Target, a SpoIIAA-like protein from Actinomycetes: MLATLPDAPANVLAFRAVGSVHADDYRTVLDPAIDRVIADGGTVNLALVFGDDFDGYSFGALWQDARLESKPATSWGRIALITDHTAVAEIIHAIAFLFPCELQIFRTSAKDKAMTWASRAPERPTRTDAAP

Starting antibody Fv, with heavy (HC) and light (LC) chains each numbered sequentially: VH: EVQLQQSGPELVQPGASVKISCKTSGYTSRLRIIHWVKQSHGKSLEWIGGILPVIGFTSYKQSFKDKATLTVDKSSSTAYMELNSLTSEDSAVYYCATNNLDYWGQGTLVTVSA VL: DILLTQSPAILSVSPGERVSFSCRASQSVRSELHWFQQRINGSPRLLIEYASTLQSGIPSRFSGSGSGTDFTLTINSVESEDIADYYCQQDSGTSLTFGSGTKLEIK

A model of the two together, with the target as the first chain:
Amino acid sequence: MLATLPDAPANVLAFRAVGSVHADDYRTVLDPAIDRVIADGGTVNLALVFGDDFDGYSFGALWQDARLESKPATSWGRIALITDHTAVAEIIHAIAFLFPCELQIFRTSAKDKAMTWASRAPERPTRTDAAP
Amino acid sequence: EVQLQQSGPELVQPGASVKISCKTSGYTSRLRIIHWVKQSHGKSLEWIGGILPVIGFTSYKQSFKDKATLTVDKSSSTAYMELNSLTSEDSAVYYCATNNLDYWGQGTLVTVSA
Amino acid sequence: DILLTQSPAILSVSPGERVSFSCRASQSVRSELHWFQQRINGSPRLLIEYASTLQSGIPSRFSGSGSGTDFTLTINSVESEDIADYYCQQDSGTSLTFGSGTKLEIK
Repeated sequence: MLATLPDAPANVLAFRAVGSVHADDYRTVLDPAIDRVIADGGTVNLALVFGDDFDGYSFGALWQDARLESKPATSWGRIALITDHTAVAEIIHAIAFLFPCELQIFRTSAKDKAMTWASRAPERPTRTDAAP
Repeated sequence: EVQLQQSGPELVQPGASVKISCKTSGYTSRLRIIHWVKQSHGKSLEWIGGILPVIGFTSYKQSFKDKATLTVDKSSSTAYMELNSLTSEDSAVYYCATNNLDYWGQGTLVTVSA
Repeated sequence: DILLTQSPAILSVSPGERVSFSCRASQSVRSELHWFQQRINGSPRLLIEYASTLQSGIPSRFSGSGSGTDFTLTINSVESEDIADYYCQQDSGTSLTFGSGTKLEIK
């Protein structure tokens, strides 16, 4: 399943893959969240975590990845893929061309860095160093 | 429109191999999964496996792992399935189909003669 | 592998009658159950995806329902062109499986 991560930056859609990821996770969780951002005129910044509790994709879920290609290319910002699974990283790297946007793979130890990176979609950095 | 054109019927001897083709055209998406499906006469459909042509990744039903080999020629937009060590149980119509099985080839009849 | 059991093997009905096809999965497939039609000498044709979503170009007399393990395809008023075999299919696992099929005959 895809579980929403509550600690993500406000402009990043963040999910954790838990157990098997199925087509229904795309249809009922991921795709509506993306469409909502697009409908609001926003940029889709995405973070996906594949940790120890990720068991794999259903074959139906692979077809849903192809449907994400149909989203407007100009709507995509950054995609952060956060995983220590070498096989996952290689497969995702190989299909990254489906998204004409910046895609980067991070280790799970760099999750916070990944979230920050994903939130910096394509504008020039502004001065944001005000203390937390 | 997406179209899948398969190679013609095959008559083969037991123990031989056969390679059938599936040429795709009319793509609007860069990601396509090509599935292969067996239908023996008077029997249901059996999924054999699938290939993601863009990177050549394959997945097989366990019972077909030693029977079928899926490949792709990206330059010709053609997927292939090779069936080895043919027996009469391999006599069937074989289909290729895309993604969620929304587009199908016309089928290729394979007959393994006694 | 997830086994799909279709019943009955043959349905025989008159034109204009309502007919229902049953598909039962050996474990939950959520809503990831799809329906196909295959006319004699034809390739399979996708009718319904995700239990209830009617494909473009399919007549509105076709509908689907169910979730989990029990699914139904319904034709609310059968026409002669509906003579075919009907299959359910799931892609919730690591492989795709089809049901055994139900043949629709028109009296």

All structures and binding outcomes here were predicted by computation, and none was tested by experiment.

## Trial 1

The first trial combined HC p.Arg32Tyr with LC p.Ser52Thr + p.Ser92Tyr + p.Ser95Val. Only LC Ser92, in CDR-L3, had made steady contact, hydrogen-bonding to the target's His22. Computed binding went up, and this design became the parent. LC Tyr92 kept a backbone hydrogen bond to His22 and also rested against it, while the other new residues made no lasting contact. The added ring may have helped, but no change was tested alone.

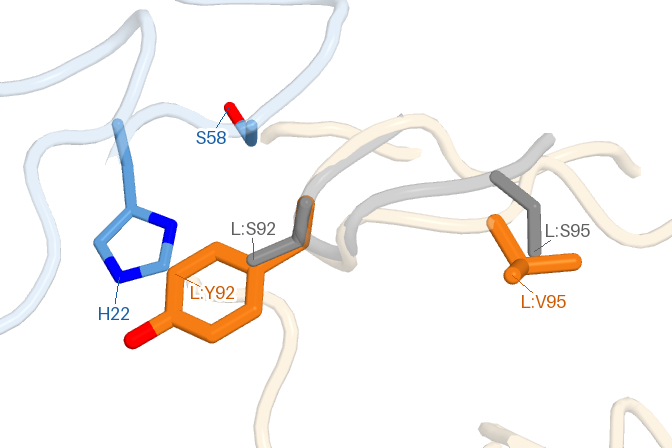
LC p.Ser92Tyr + p.Ser95Val near target His22 and Ser58, with old side chains gray, new ones orange and target residues blue. Each close-up shows one of several predicted models, with close polar atoms joined by dashes; the text counts only contacts that most of the models share.

## Trial 2

LC p.Asp91His replaced a CDR-L3 residue that lay against the target's Gly60 and hydrogen-bonded through its backbone to Ser58. Computed binding held about level, so the parent stayed. Histidine preserved the Gly60 contact without the hydrogen bond, suggesting that neither that bond nor the negative charge was essential.

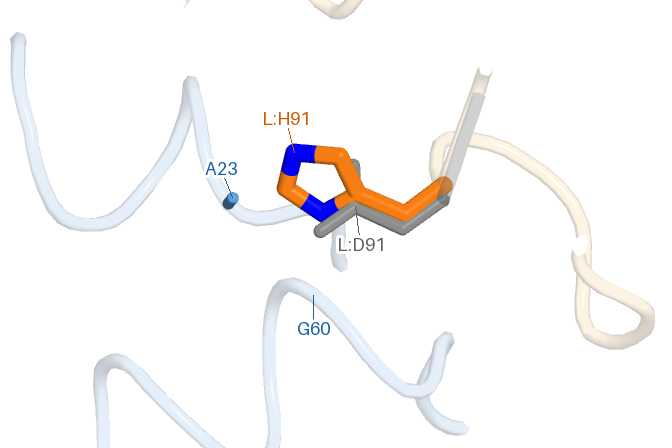
LC p.Asp91His with target Ala23 and Gly60.

## Trial 3

HC p.Asn99Arg was joined by LC p.Tyr50Ile + p.Tyr92Trp + p.Gly93Arg. HC Asn99 had touched the target's Trp63, and LC Tyr50 its Ala23, Arg27 and Gln64. LC Tyr92 had met His22, while LC Gly93 grazed Ser58 and Phe59. Computed binding went down sharply. The complex could not be modelled reliably, leaving the cause unresolved, though two long, charged arginines may have been hard to accommodate.

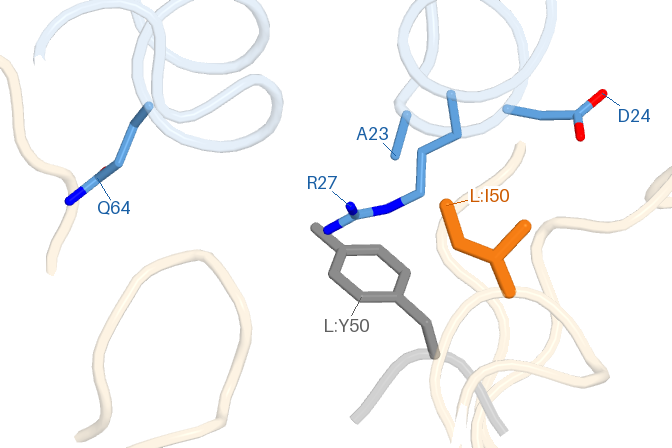
LC p.Tyr50Ile with target Ala23, Asp24, Arg27 and Gln64.

## Trial 4

In CDR-L3, LC p.Leu96Tyr altered a side chain that rested on the target's Phe59. With computed binding essentially unchanged, the parent was retained. Tyrosine still met Phe59 and added a hydrogen bond to the backbone of target Gly60, while HC Val54 lost touch with target Phe97. Either an aliphatic or an aromatic group apparently suited this site.

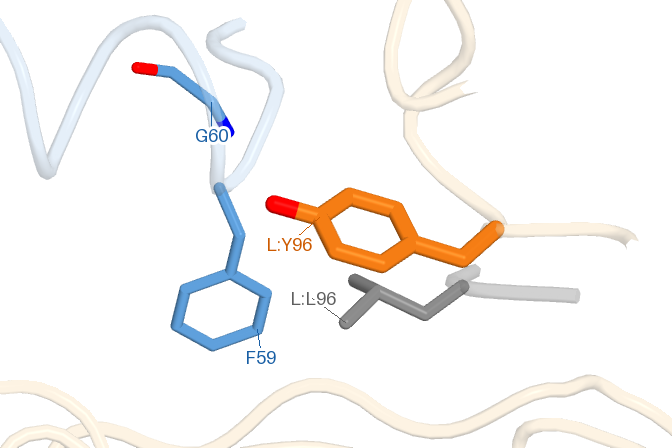
LC p.Leu96Tyr beside target Phe59 and Gly60.

## Trial 5

HC p.Asn99Trp enlarged a CDR-H3 residue that leaned on the target's Trp63. Computed binding went down. The new indole reached both Trp63 and Ala66 of the target, but HC Ile33 lost its own contact with Trp63. The bulky ring may have disturbed the existing fit more than it added to it.

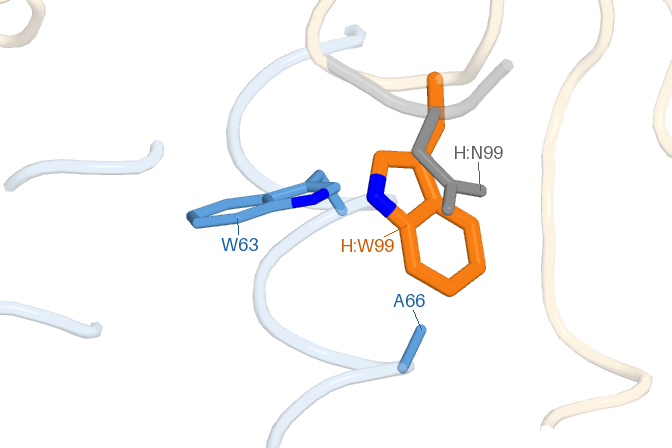
HC p.Asn99Trp with target Trp63 and Ala66.

## Trial 6

HC Ile55, in CDR-H2, had nestled against the target's helical Ile91 and Ala94. With HC p.Ile55Tyr, computed binding went down. Tyrosine kept those contacts and even formed a hydrogen bond to target Glu90, so the contacts alone did not explain the decline. A compact, branched side chain may simply have matched this nonpolar surface better.

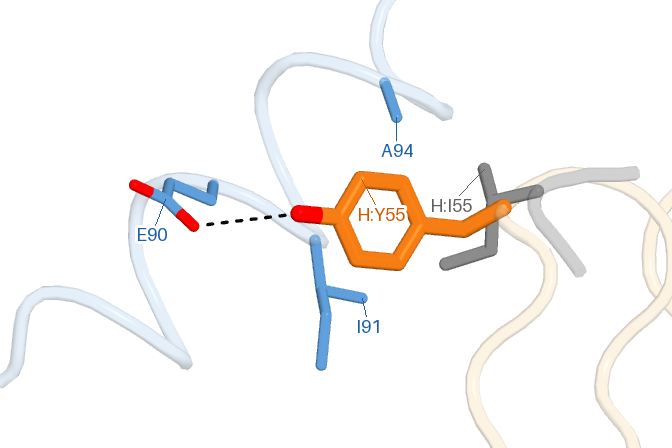
HC p.Ile55Tyr with target Glu90, Ile91 and Ala94.

## Trial 7

LC p.Tyr50Ser removed a CDR-L2 ring that covered the target's Ala23 and Arg27 and hydrogen-bonded to its Gln64. The change sent computed binding down. Serine only brushed Arg27. Although it too carried a hydroxyl, it was presumably too short to reach Gln64 or cover the same surface.

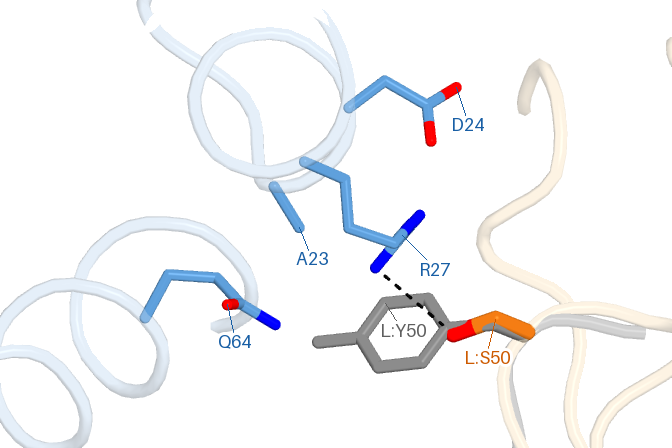
LC p.Tyr50Ser with target Ala23, Asp24, Arg27 and Gln64.

## Trial 8

This trial paired HC p.Ile55Leu with LC p.Tyr92Gly + p.Gly93Ser. HC Ile55 had contacted the target's Ile91 and Ala94, LC Tyr92 its His22, and LC Gly93, faintly, its Ser58 and Phe59. Computed binding went down steeply, and no dependable binding mode emerged. Losing the ring and shifting the flexible glycine along CDR-L3 could have reshaped the loop, though the HC change could also have contributed.

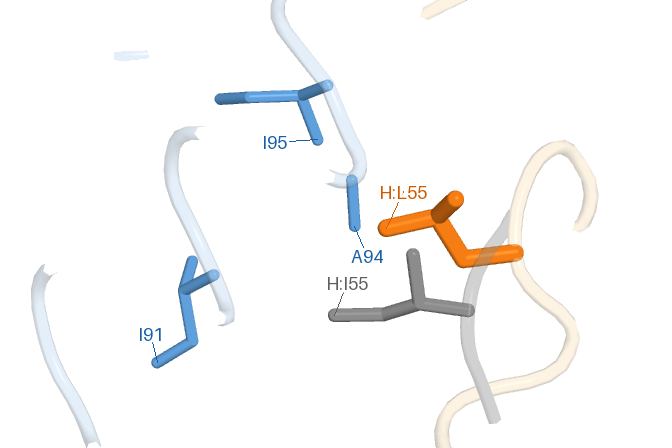
HC p.Ile55Leu with target Ile91, Ala94 and Ile95.

## Trial 9

HC p.Leu31Arg put a charge in CDR-H1, where leucine had touched the target's Ala66, Ile95 and Leu98. Computed binding went up, making this the new parent. Arginine lay along target Asp65 and Ala66 and formed a salt bridge with Asp65, while HC Phe57 gained contact with target Phe59. Pairing with the acidic side of the helix probably outweighed the nonpolar contacts given up.

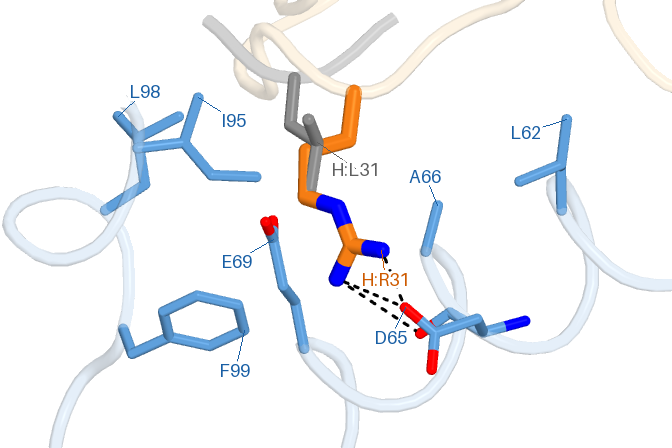
HC p.Leu31Arg among target Leu62, Asp65, Ala66, Glu69, Ile95, Leu98 and Phe99.

## Trial 10

HC p.Gly50Met added a side chain in CDR-H2, where glycine had only skimmed the target's Phe59. Computed binding went down by a wide margin. Methionine made no better contact with Phe59, and despite gains elsewhere, HC Phe57 lost that residue and HC Ile33 lost target Leu62. The space left by glycine was probably needed for its neighbours to settle around the target.

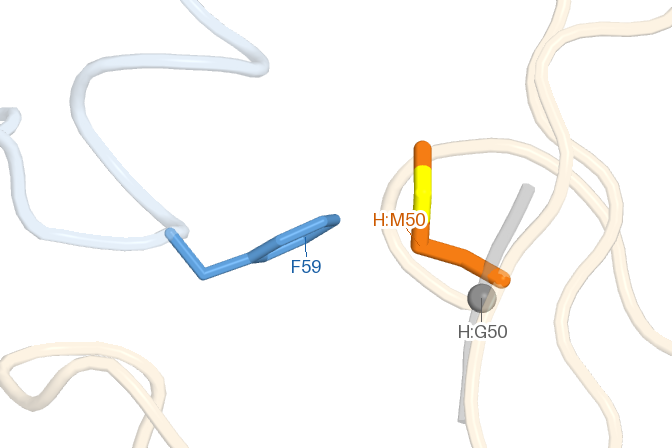
HC p.Gly50Met near target Phe59, with the old binder laid onto the new pose.

## Trial 11

LC p.Tyr50Ala returned to the tyrosine spanning the target's Ala23, Arg27 and Gln64. Computed binding went down. Alanine held only Arg27, and LC Ser31 lost hydrogen bonds to target Asp24 and Arg27. As with serine, a small residue seemed unable to match tyrosine's reach, and the ring may also have supported neighbouring contacts.

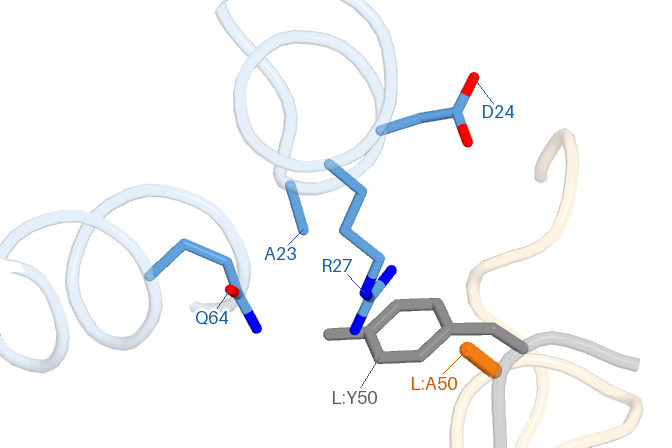
LC p.Tyr50Ala with target Ala23, Asp24, Arg27 and Gln64.

## Trial 12

LC p.Leu96Arg exchanged the leucine against the target's Phe59 for a charged residue. A large drop in computed binding followed, with no trustworthy model of the complex. Since tyrosine had been tolerated here, bulk alone was an unlikely cause. More plausibly, burying a charge beside the phenyl ring was too costly.

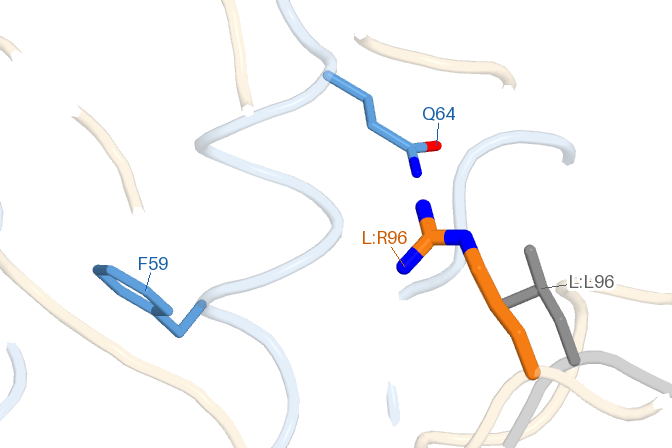
LC p.Leu96Arg with target Phe59 and Gln64.

## Trial 13

HC p.Ile51Pro + p.Asn99Ser came together with LC p.Tyr92Ala. The old residues had, respectively, grazed the target's Phe59, touched its Trp63 and engaged its His22. Computed binding went far down, and the antibody's placement became uncertain. Proline may have distorted the base of CDR-H2, and the smaller side chains may have given up contact, but these effects could not be separated.

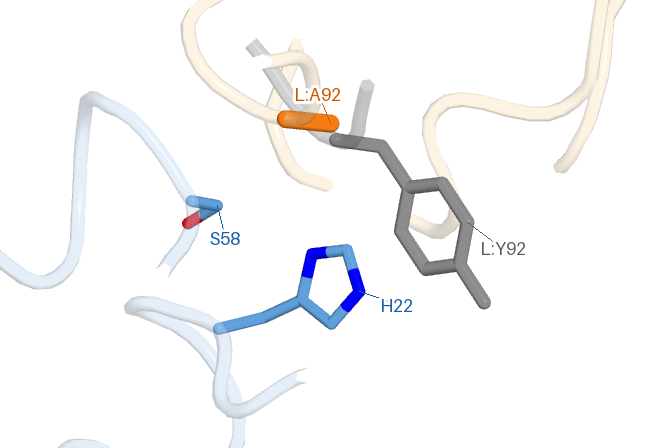
LC p.Tyr92Ala with target His22 and Ser58.

## Trial 14

The changes were HC p.Arg31Leu + p.Ile33Ala and LC p.Tyr50Trp. HC Arg31 had paired with the target's Asp65, HC Ile33 had touched its Phe59, Leu62 and Trp63, and LC Tyr50 its Ala23, Arg27 and Gln64. Together they brought computed binding down. Leucine lost the salt bridge, alanine retained only Trp63, and tryptophan covered target Ala23, Asp24 and Arg27 without bonding to Gln64. Any of these losses could have mattered, and a new salt bridge from HC Arg30 to target Glu69 did not compensate.

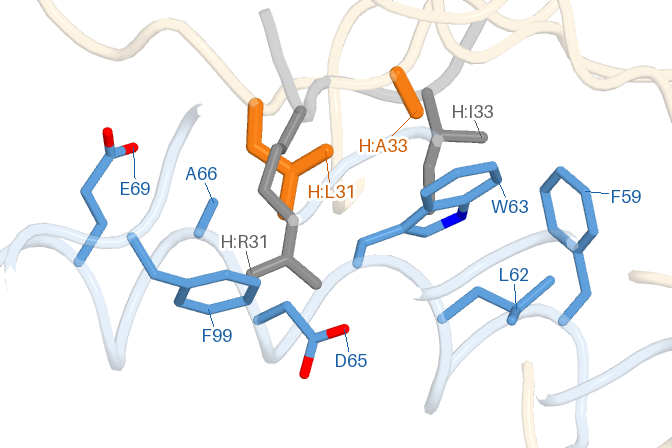
HC p.Arg31Leu + p.Ile33Ala with target Phe59, Leu62, Trp63, Asp65, Ala66, Glu69 and Phe99.

## Trial 15

HC p.Arg31Leu + p.Asn100Arg was combined with LC p.Ser31Asp + p.Tyr92Gly. HC Arg31 and Asn100 had met the target's Asp65 and Trp63, respectively. LC Ser31 had hydrogen-bonded to its Asp24 and Arg27, and LC Tyr92 to its His22. Computed binding went down heavily, leaving no credible complex to inspect. Repulsion between the new aspartate and target Asp24 was one of several possible causes.

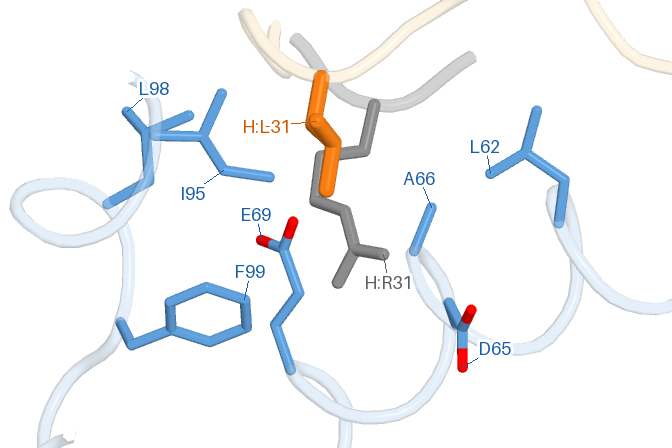
HC p.Arg31Leu with target Leu62, Asp65, Ala66, Glu69, Ile95, Leu98 and Phe99.

## Trial 16

In HC p.Tyr32Leu + p.Leu52Tyr + p.Gly56Asp, only Leu52 of CDR-H2 had been in steady contact, against the target's Leu62. Computed binding went up, and the design became the parent. HC Tyr52 still met Leu62, the other new residues stayed clear of the target, and HC Arg31 lost its salt bridge to target Asp65. The contacts did not explain the gain, which might have come from a closer fit or better-supported loops.

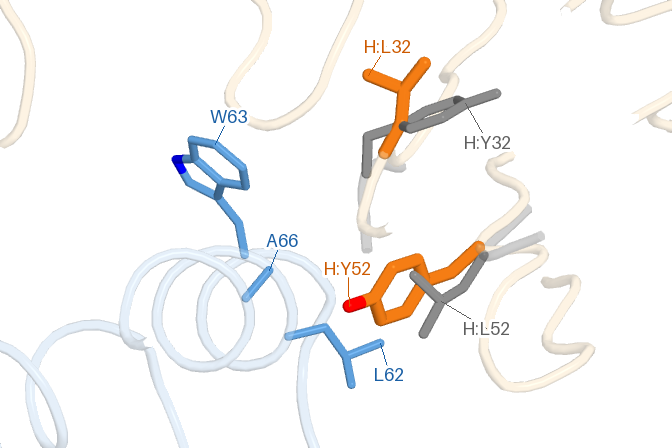
HC p.Leu52Tyr + p.Tyr32Leu with target Leu62, Trp63 and Ala66.

## Trial 17

HC p.Leu32Tyr + p.Tyr52Phe accompanied LC p.Tyr92Gly. HC Leu32 had made no steady contact, HC Tyr52 had rested on the target's Leu62, and LC Tyr92 had engaged its His22. Computed binding went down markedly. Phenylalanine kept Leu62 and added target Ala66, but glycine retained only a glancing contact with target His22 and Ser58, and HC Ile55 lost target Ile91. The weakened hold on His22 was a plausible cause, though not an isolated one.

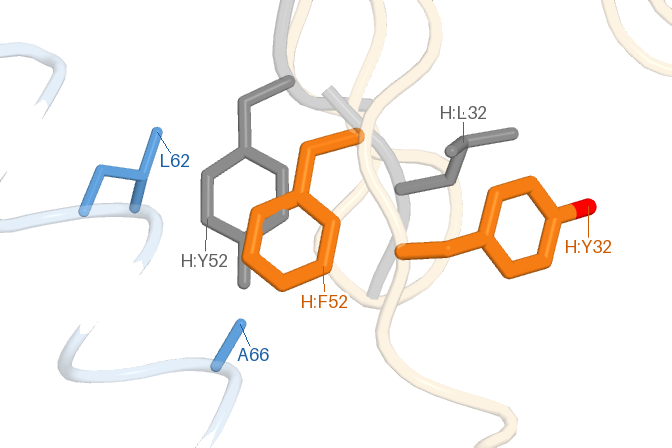
HC p.Tyr52Phe + p.Leu32Tyr with target Leu62 and Ala66.

## The resulting design

The best design came from trial 16: VH: EVQLQQSGPELVQPGASVKISCKTSGYTSRRLIIHWVKQSHGKSLEWIGGIYPVIDFTSYKQSFKDKATLTVDKSSSTAYMELNSLTSEDSAVYYCATNNLDYWGQGTLVTVSA VL: DILLTQSPAILSVSPGERVSFSCRASQSVRSELHWFQQRINGSPRLLIEYATTLQSGIPSRFSGSGSGTDFTLTINSVESEDIADYYCQQDYGTVLTFGSGTKLEIK

It carried HC p.Leu31Arg + p.Arg32Leu + p.Leu52Tyr + p.Gly56Asp and LC p.Ser52Thr + p.Ser92Tyr + p.Ser95Val. Its computed binding was far above that of the start, and its interface was predicted with confidence. In this final model, HC Arg31 formed its salt bridge with target Glu69.

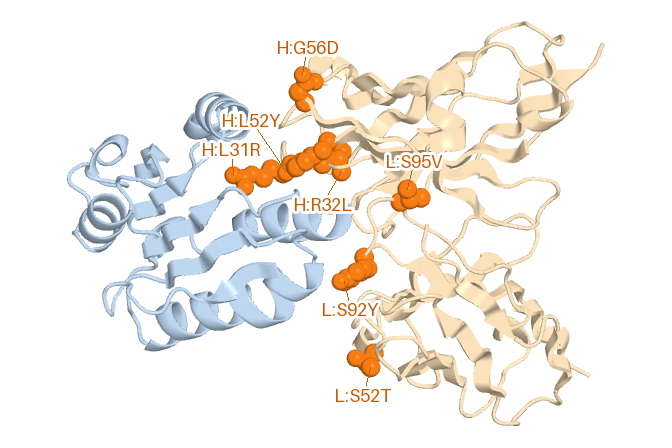
The final complex, with the target pale blue, the binder pale orange and side chains that differ from the start as orange spheres.

The predictions favored an uncharged, largely nonpolar seat for the target's Phe59, Leu62 and Trp63, built from HC Ile33, His35, Trp47, Tyr52 and Phe57. They preferred glycine at HC 50, asparagine over tryptophan at HC 99, and leucine or tyrosine at LC 96. Against the helix bearing target Ile91, isoleucine at HC 55 did better than tyrosine.

Around this core, they favored arginine at HC 31 near target Asp65 and Glu69, and tyrosine at LC 50 reaching Ala23, Arg27 and Gln64. Target Asp24 was met by LC Arg30 and Ser31. Tyrosine at LC 92, against target His22, also appeared worth keeping: every design that replaced it fared far worse, although always alongside other changes. The predictions argued against crowding or burying charge near the target's Phe59, shrinking LC Tyr50, and assuming that an extra contact or hydrogen bond meant a better fit.